# Designing a minibinder against an FHA domain-containing protein

How do you grip a surface built largely from β-strands? This site, on an FHA domain-containing protein from Pseudomonadota, mixes valines and threonines with exposed backbone groups and scattered charges. A binder has to cover the nonpolar patches while replacing the hydrogen bonds that polar groups would otherwise make with water. Every structure and effect below comes from computational prediction, not measurement.

Target sequence: MGKLVVSLDGVVIKEVQITKDKTTLGRRPYNDIVIDNLAISGEHAVLQMVGNDVFIEDLNSTNGTYINGKAIKKQLLADNDTVEIGKYKIKFLLNDGGDYEKTMILKPGATPPNLGGGPGSSFGGLGAAAIGPASIKVLTGAAAGREVALTKVVTTLGKPGVQVASITKRPTGYVFAHVEGPQRPSVNGIPLTGESIALRSGDLIELAGTQMQFIQG

Starting minibinder, 68 residues with three helices: DYDIFDMQEWMLERARKKNPEAYLKVEDMLDEFDRRAEDMSEKEIKRGWRMLYRFFRLLVGGPSLLLQ

This is the structural model for those sequences.
């Protein structure tokens, strides 16, 4: 697992843990790394985690994405690499899951932080499993191994015209609901019978012929 | 023919292939939908997403929501 340290003029303005297969960077507020500056494209770059490797890809941005002074389209990141976008510097630090649990780095002013328990946590007594970062891990098919972080209020999964479902982030947890399709998706082998169901960490979802697992904590 | 897993990512990629203006409009639609969803019931989310997808089809094309 790696970390990104975003700085401007030598001042660190945010730190972001890489917890999912894709980490987006851009001006728009739905990006994982939001840089509210007109020199940054709305969707500027994406970091893609493939196995143990992290790649950065420029999404045809107006001002480009640079590593070591060179414009790049797609490049493997090494530990301590610095990505330059406009005046912003983004340092990639590889952290091989050392002696602490995965925890979300607190982000100023965005959504309420997910405060996990672990070695060195400032709030120690909070249970990470209660309200923790969540993701969907694909277990079968061509996309097996992919992981989708559930950072938005609504995450829509499936295949249009076949079967579509939603996962909605609520203060009480994550809610899984059927959206479109002739058949309802299954949770732990049981097709949904109502409008929705509350997800628990470890729940197995079958949607559009694909099995996936909800992971929280 | 393709295993589509993340609908919103798929919609953005399809819009990107269409043209930059379509991409920006779809991006804005998805962002607005997400902001409104905090105050929506699950039924309202279902209806809103279906409406959003129909508008998406008008902009960039795509499979019908209904098999009929």

All substitutions are in the binder. Residues numbered above 68 belong to the target, and lower numbers are the binder's unless labelled otherwise.

## Mutant 1: F5H, D6V

In the N-terminal loop, F5 packs against L157 and M212 and pairs its backbone with G158, while D6 only grazes V148, T156 and L157. In the F5H/D6V variant, predicted binding is stronger than in the starting design, and both substitutions carry forward.

H5 keeps the backbone bond and moves against P160, V6 settles onto V148 and L157, and the shifted pose brings I4 onto V138, G158 and L207. Valine probably suits that greasy patch better than a carboxylate, though its contribution isn't isolated.

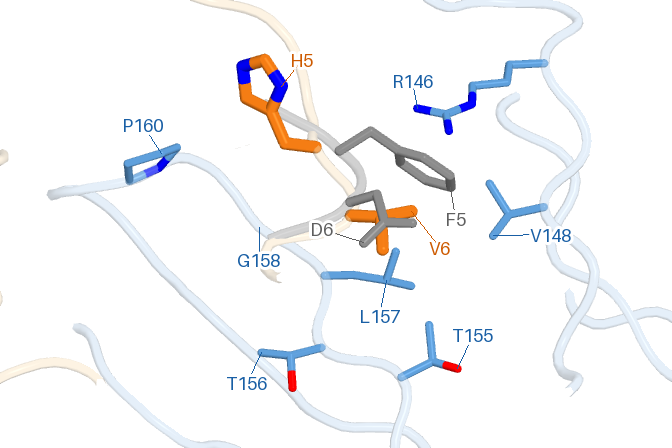
F5H and D6V near target V148, L157, G158 and P160, with old side chains gray, new ones orange and target residues blue. Throughout, dashed lines are the polar contacts of just the one model drawn; the discussion ignores those that don't recur across predictions.

## Mutant 2: F55L, L66F

F55 in helix 3 has no lasting target contact, and L66 in the C-terminal tail just brushes E180. With F55L and L66F in place, predicted binding stays about level, so neither is kept.

L55 remains off the interface and F66 still only brushes E180, which may explain the lack of effect.

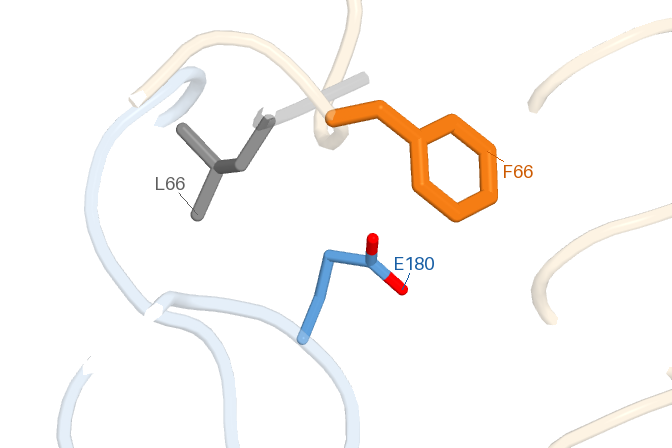
L66F beside target E180.

## Mutant 3: I45F, P63Y

I45 in helix 3 rests on V154 and T168, and P63 in the tail rests on P160. The expected effect on affinity is strongly detrimental, and the pair is dropped.

F45 trades T168 for S166, Y63 finds no steady partner, and E42 loses its salt bridge to R170. The ring at 45 may be bulky enough to displace the helix, but losing the proline could also matter.

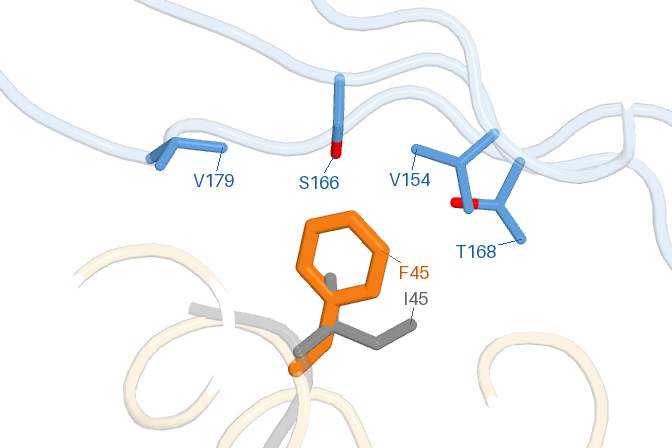
I45F among target V154, S166, T168 and V179.

## Mutant 4: A37M, P63L, L65G

A37 in helix 2 touches V153 and hydrogen-bonds to R170 through its backbone; P63 and L65 lie against P160 and E180. This variant is predicted to bind more weakly than the best design so far and is discarded.

M37 only skims the target, and neither L63 nor G65 holds a contact. A looser tail and the lost R170 bond are both plausible causes.

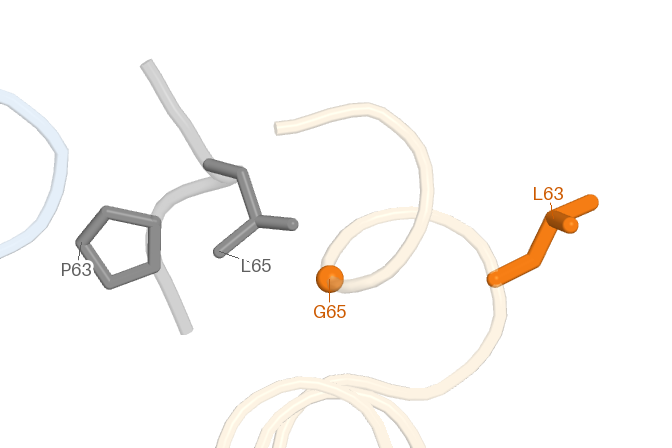
L65G and P63L, with no target residue close enough to draw.

## Mutant 5: H5M, K43E, L52E

H5 contacts G158 and P160. In helix 3, K43 contacts E195, while L52 has no regular partner. With these substitutions in place, computed binding falls, and none is kept.

M5 preserves the histidine's contacts and E52 stays off the target. E43 puts a negative charge beside E195, so repulsion is a likely contributor.

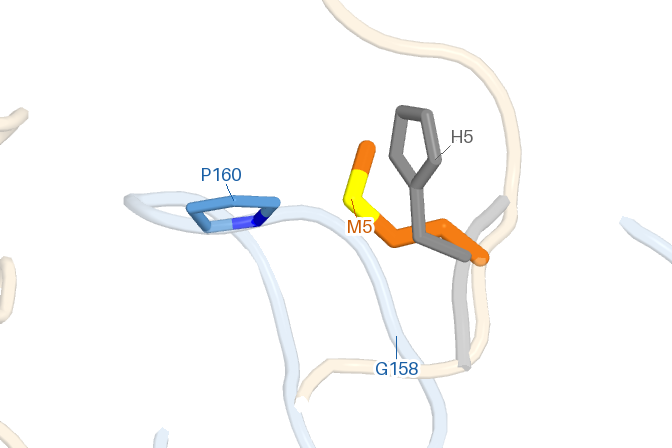
H5M next to target G158 and P160.

## Mutant 6: F33L, R47I

F33 in helix 2 leans on V154, and R47 in helix 3 makes no steady contact. Essentially no effect on affinity is expected, and the best design so far stands.

Neither new residue engages the target, while R50 gains contact with V179. The contact between F33 and V154 seems dispensable in this setting.

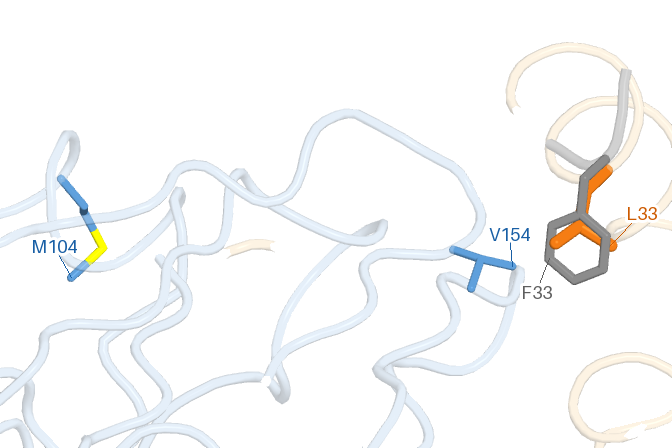
F33L with target M104 and V154.

## Mutant 7: Q8I, L52Y, L66K

Q8 in helix 1 hydrogen-bonds to the backbone of V154 and T156 and to the T156 side chain. L52 is off the interface, and L66 grazes E180. In this variant, modelled binding is far weaker, so it is dropped.

I8 touches K152, Y52 finds no partner, and K66 gains a backbone bond to E180. Isoleucine cannot replace glutamine's hydrogen bonds to the strand, probably the main cost among the three.

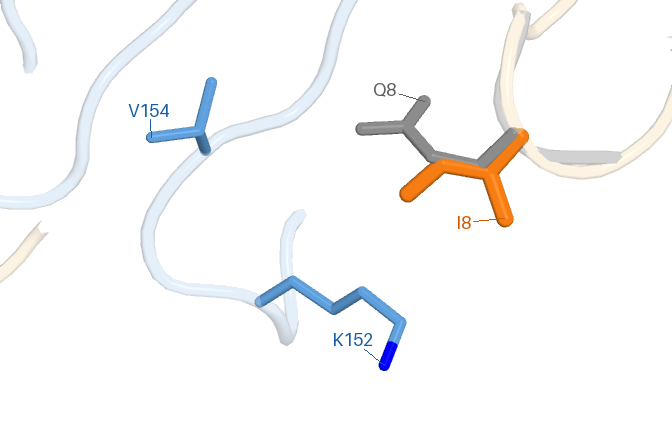
Q8I near target K152 and V154.

## Mutant 8: D3W, M7D, R36S

M7 in helix 1 pairs its backbone with T156 and nestles among T156, L157, P160 and V164. D3 makes only glancing contacts, and R36 in helix 2 has no steady ones. With all three replaced, predicted binding falls sharply, and the set is discarded.

W3 reaches G158, K159 and A208, but D7 hardly meets the target, and the backbone bonds at positions 5 and 7 both disappear. A charge is probably poorly tolerated in methionine's largely nonpolar niche.

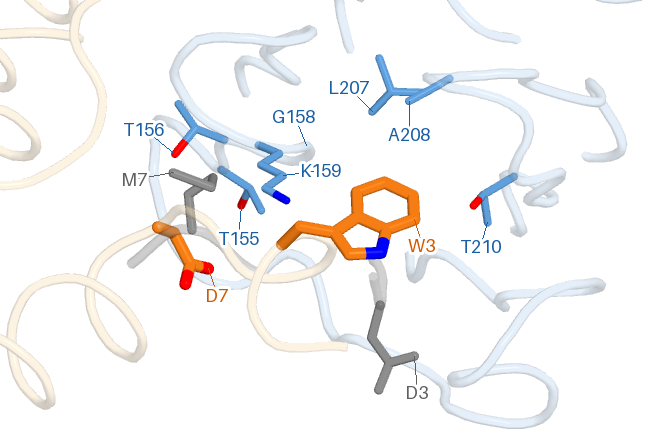
M7D and D3W with target T155, T156, G158, K159 and A208.

## Mutant 9: V6F, G48A, R50E

V6 sits on V148 and L157. In helix 3, G48 has no target partner, while R50 forms a salt bridge with E180 and bonds to the V179 backbone. The predicted effect on affinity is detrimental, and nothing is kept.

F6 adds I136 and V138, but I4 loses V138. A48 stays unengaged, and E50 loses both of arginine's polar interactions. The charge reversal may outweigh any extra packing.

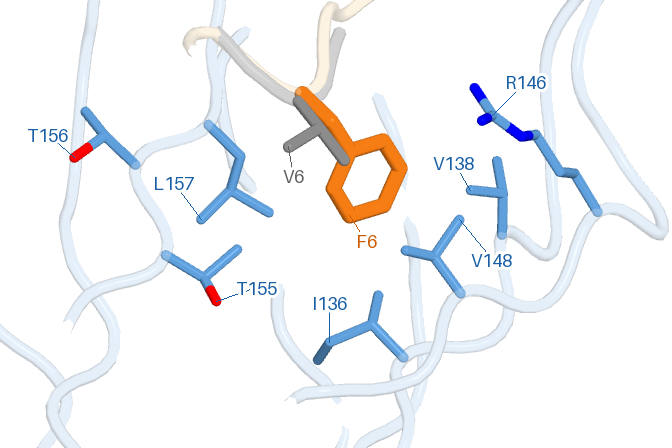
V6F among target I136, V138, V148 and L157.

## Mutant 10: I4V, K46R, L66F

I4 touches V138, G158, L207, T210 and M212. K46 in helix 3 lies on V179, near the like charge of R184, and L66 grazes E180. In this variant, predicted binding is stronger, making it the new best design so far.

V4 retains G158, T210 and M212, R46 hydrogen-bonds to the V179 backbone, and W49 gains a bond to T156. F66 spreads across G161, V162, E180, G181 and P182. Since L66F made no such contacts in mutant 2, its fit probably depends on the accompanying substitutions and shifted pose.

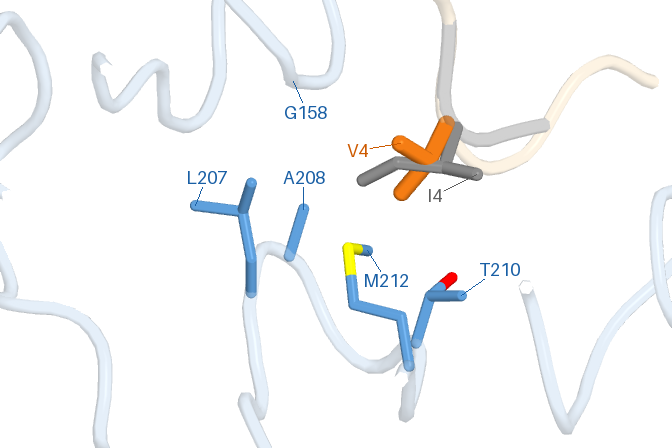
I4V beside target G158, L207, T210 and M212.

## Mutant 11: H5F, K25I, R46K

H5 contacts G158 and P160, R46 bonds to V179, and K25 in helix 2 is off the interface. With these substitutions, two of them reversions, computed binding falls, so they are dropped.

F5 keeps the same partners and I25 has none. K46 still touches V179 but loses the hydrogen bond, and F66 loses its backbone bond to E180. This suggests, without isolating it, that arginine's reach is useful.

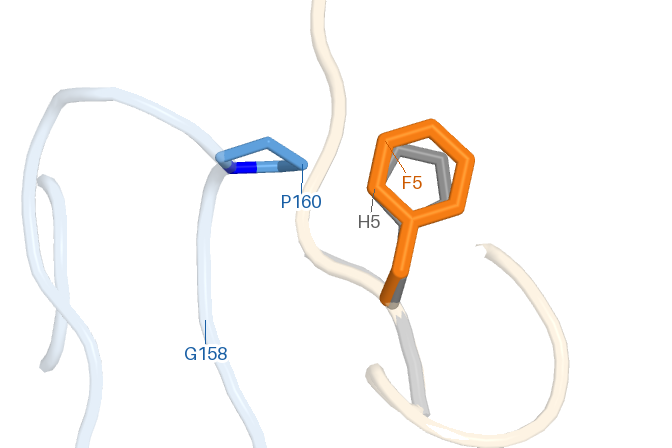
H5F against target G158 and P160.

## Mutant 12: D1Y, W10L, E32D

W10 in helix 1 covers P160, whereas D1 at the terminus and E32 in helix 2 have no steady partners. The expected effect on affinity is harmful, and the set is left behind.

L10 still touches P160, and Y1 and D32 remain unengaged, but F66 slips off G161 and V162. Tryptophan's broad ring may help support the pose that seats the tail.

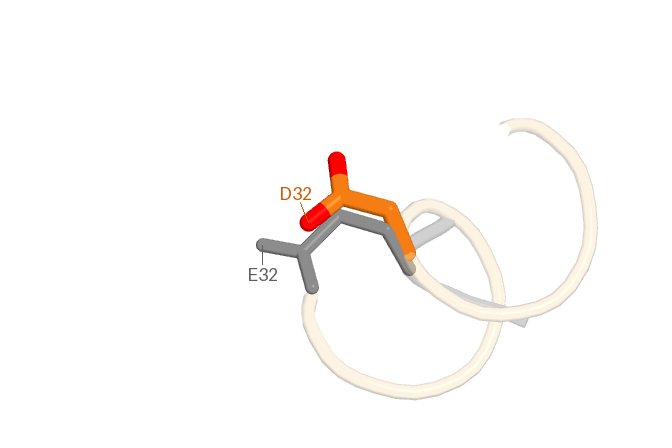
E32D, with no target residue near enough to show.

## Mutant 13: E32M, A37L

In helix 2, E32 is off the interface and the A37 backbone bonds to R170. This variant is predicted to bind far more weakly than the best design so far and is discarded.

M32 finds no partner. L37 presses on V154 and loses the R170 bond, while M7, Q8 and F33 also lose contacts. Together with mutant 4, this suggests that position 37 has little room for a large side chain.

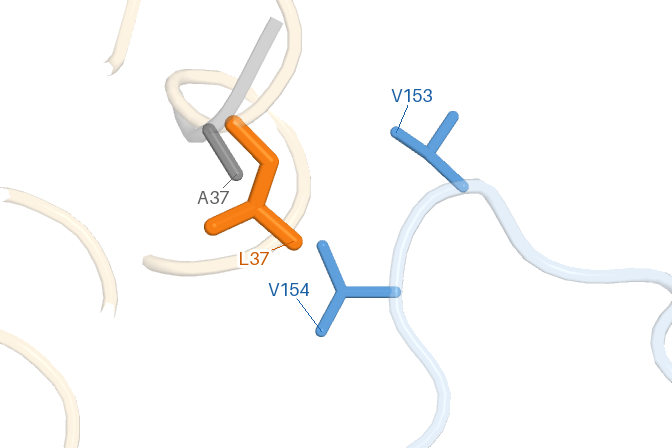
A37L beside target V153 and V154.

## Mutant 14: D3E, E38A, W49L

D3 bonds to the A142 backbone, and E38 in helix 2 contacts V153 and R170. W49 in helix 3 covers T156, V164 and V179 and hydrogen-bonds to T156. With the substitutions in place, modelled binding falls, and none carries forward.

E3 moves to A143, A38 keeps only its backbone bond to R170, and L49 touches V154 and V179. Leucine lacks the indole's area and NH donor, which probably contributes.

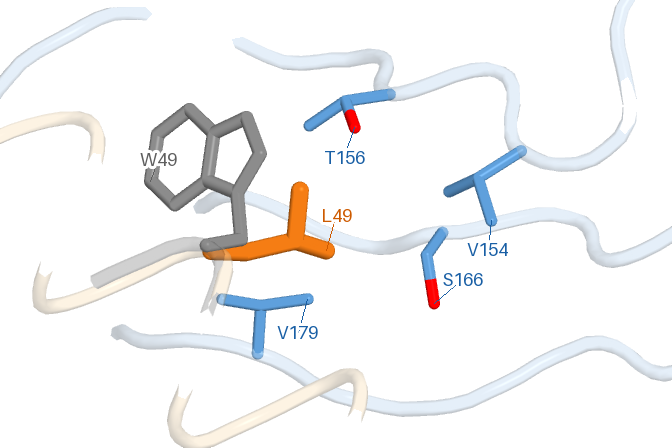
W49L among target V154, T156, S166 and V179.

## Mutant 15: D3E, E32T, W49R

Again, D3 starts out bonded to A142, E32 has no partner, and W49 spans T156, V164 and V179. The predicted effect on affinity is severely detrimental, so this set is dropped.

E3 touches A143, T32 stays unengaged, and R49 retains only V179. M7 and Q8 lose contacts too. A charge among these valines seems more disruptive than leucine, although the accompanying substitutions differ.

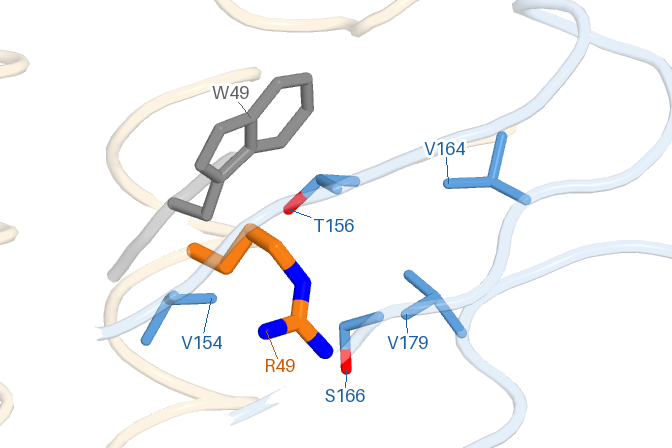
W49R near target T156, V164 and V179.

## Mutant 16: D31I, Y53H, L58N

D31 in helix 2 skims K152. In helix 3, Y53 skims P160 and L58 has no steady target contact. In this variant, computed binding is weaker, and it is not kept.

H53 brushes E180, and the other two have no partners. These marginal contacts explain little, but W49 loses V164 and its T156 bond, suggesting an indirect effect through the pose.

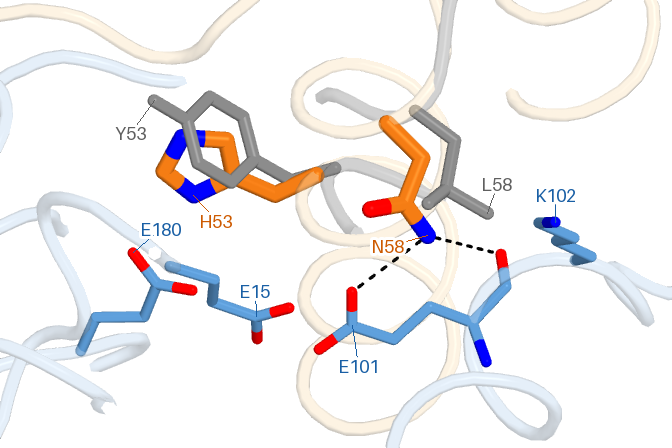
L58N and Y53H with target E15, E101, K102 and E180.

## Mutant 17: D3L, M7Y

D3 bonds to A142, and M7 sits among T156, L157, P160 and V164. With D3L and M7Y in place, predicted binding falls, and both are dropped.

L3 swaps its hydrogen bond for packing against A142 and A143. Y7 keeps methionine's contacts and adds bonds to the K159 and Q163 backbone, yet W49 loses V164 and its T156 bond. The larger ring may gain contacts at its neighbor's expense.

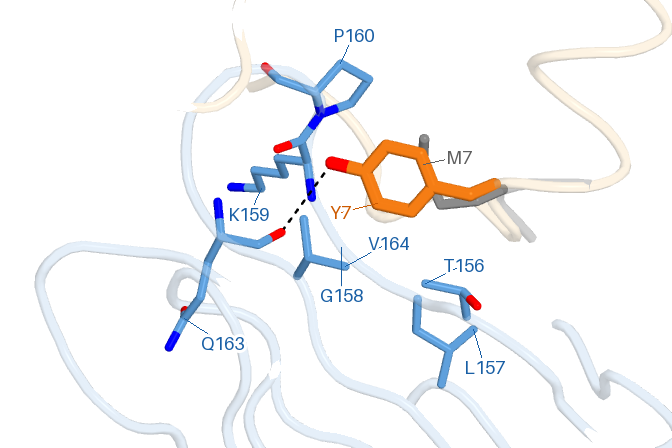
M7Y with target T156, K159, P160, Q163 and V164.

## Mutant 18: K25E, F33Q, S41T

K25 is off the interface, F33 leans on V154, and S41, in the loop before helix 3, grazes R170. The expected effect on affinity is unfavorable, and the set is discarded.

E25 forms a salt bridge with K74 but approaches the target's E57. Q33 leaves V154, and T41 changes little. Leucine at 33 lost V154 without evident cost, so glutamine's polarity or the new charge at 25 may matter more.

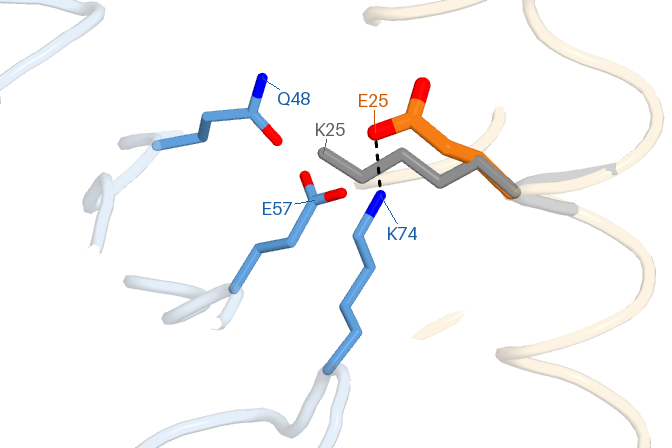
K25E near target Q48, E57 and K74.

## The final design

Mutant 10 is the overall best, with far better predicted binding than the start and a confidently modelled interface. It carries I4V, F5H, D6V, K46R and L66F.

Final sequence: DYDVHVMQEWMLERARKKNPEAYLKVEDMLDEFDRRAEDMSEKEIRRGWRMLYRFFRLLVGGPSLFLQ

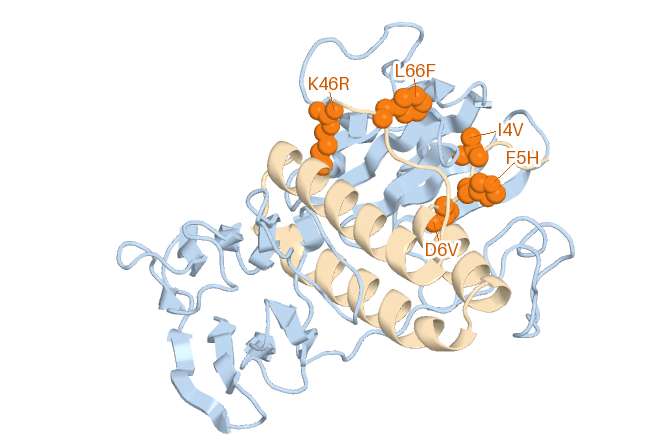
The final complex, with the target pale blue, the binder pale orange and side chains that differ from the start as orange spheres.

## What this target wants

The predictions favor an N-terminal segment that pairs its backbone with target T156 and G158. Around that pairing, they favor compact hydrophobes at binder positions 4 and 6, histidine at 5, flexible methionine at 7, a hydrogen-bonding glutamine at 8 and tryptophan at 10.

Further along, the preferred pattern is alanine at 37 near R170, isoleucine at 45 against V154, and tryptophan at 49 over T156, V164 and V179. Binder E42, K43 and R50 complement the charges of target R170, E195 and E180, while R46 bonds to the V179 backbone. In the tail, P63, L65 and F66 cover the surface around P160 and E180.

Every mutant combines substitutions, so these individual preferences are inferences. With that caveat, the predictions argue against charge at 7 or 49, acids at 43 or 50, a nonpolar residue at 8, and extra bulk at 7, 37 or 45, where a new local contact can come with losses elsewhere in the interface.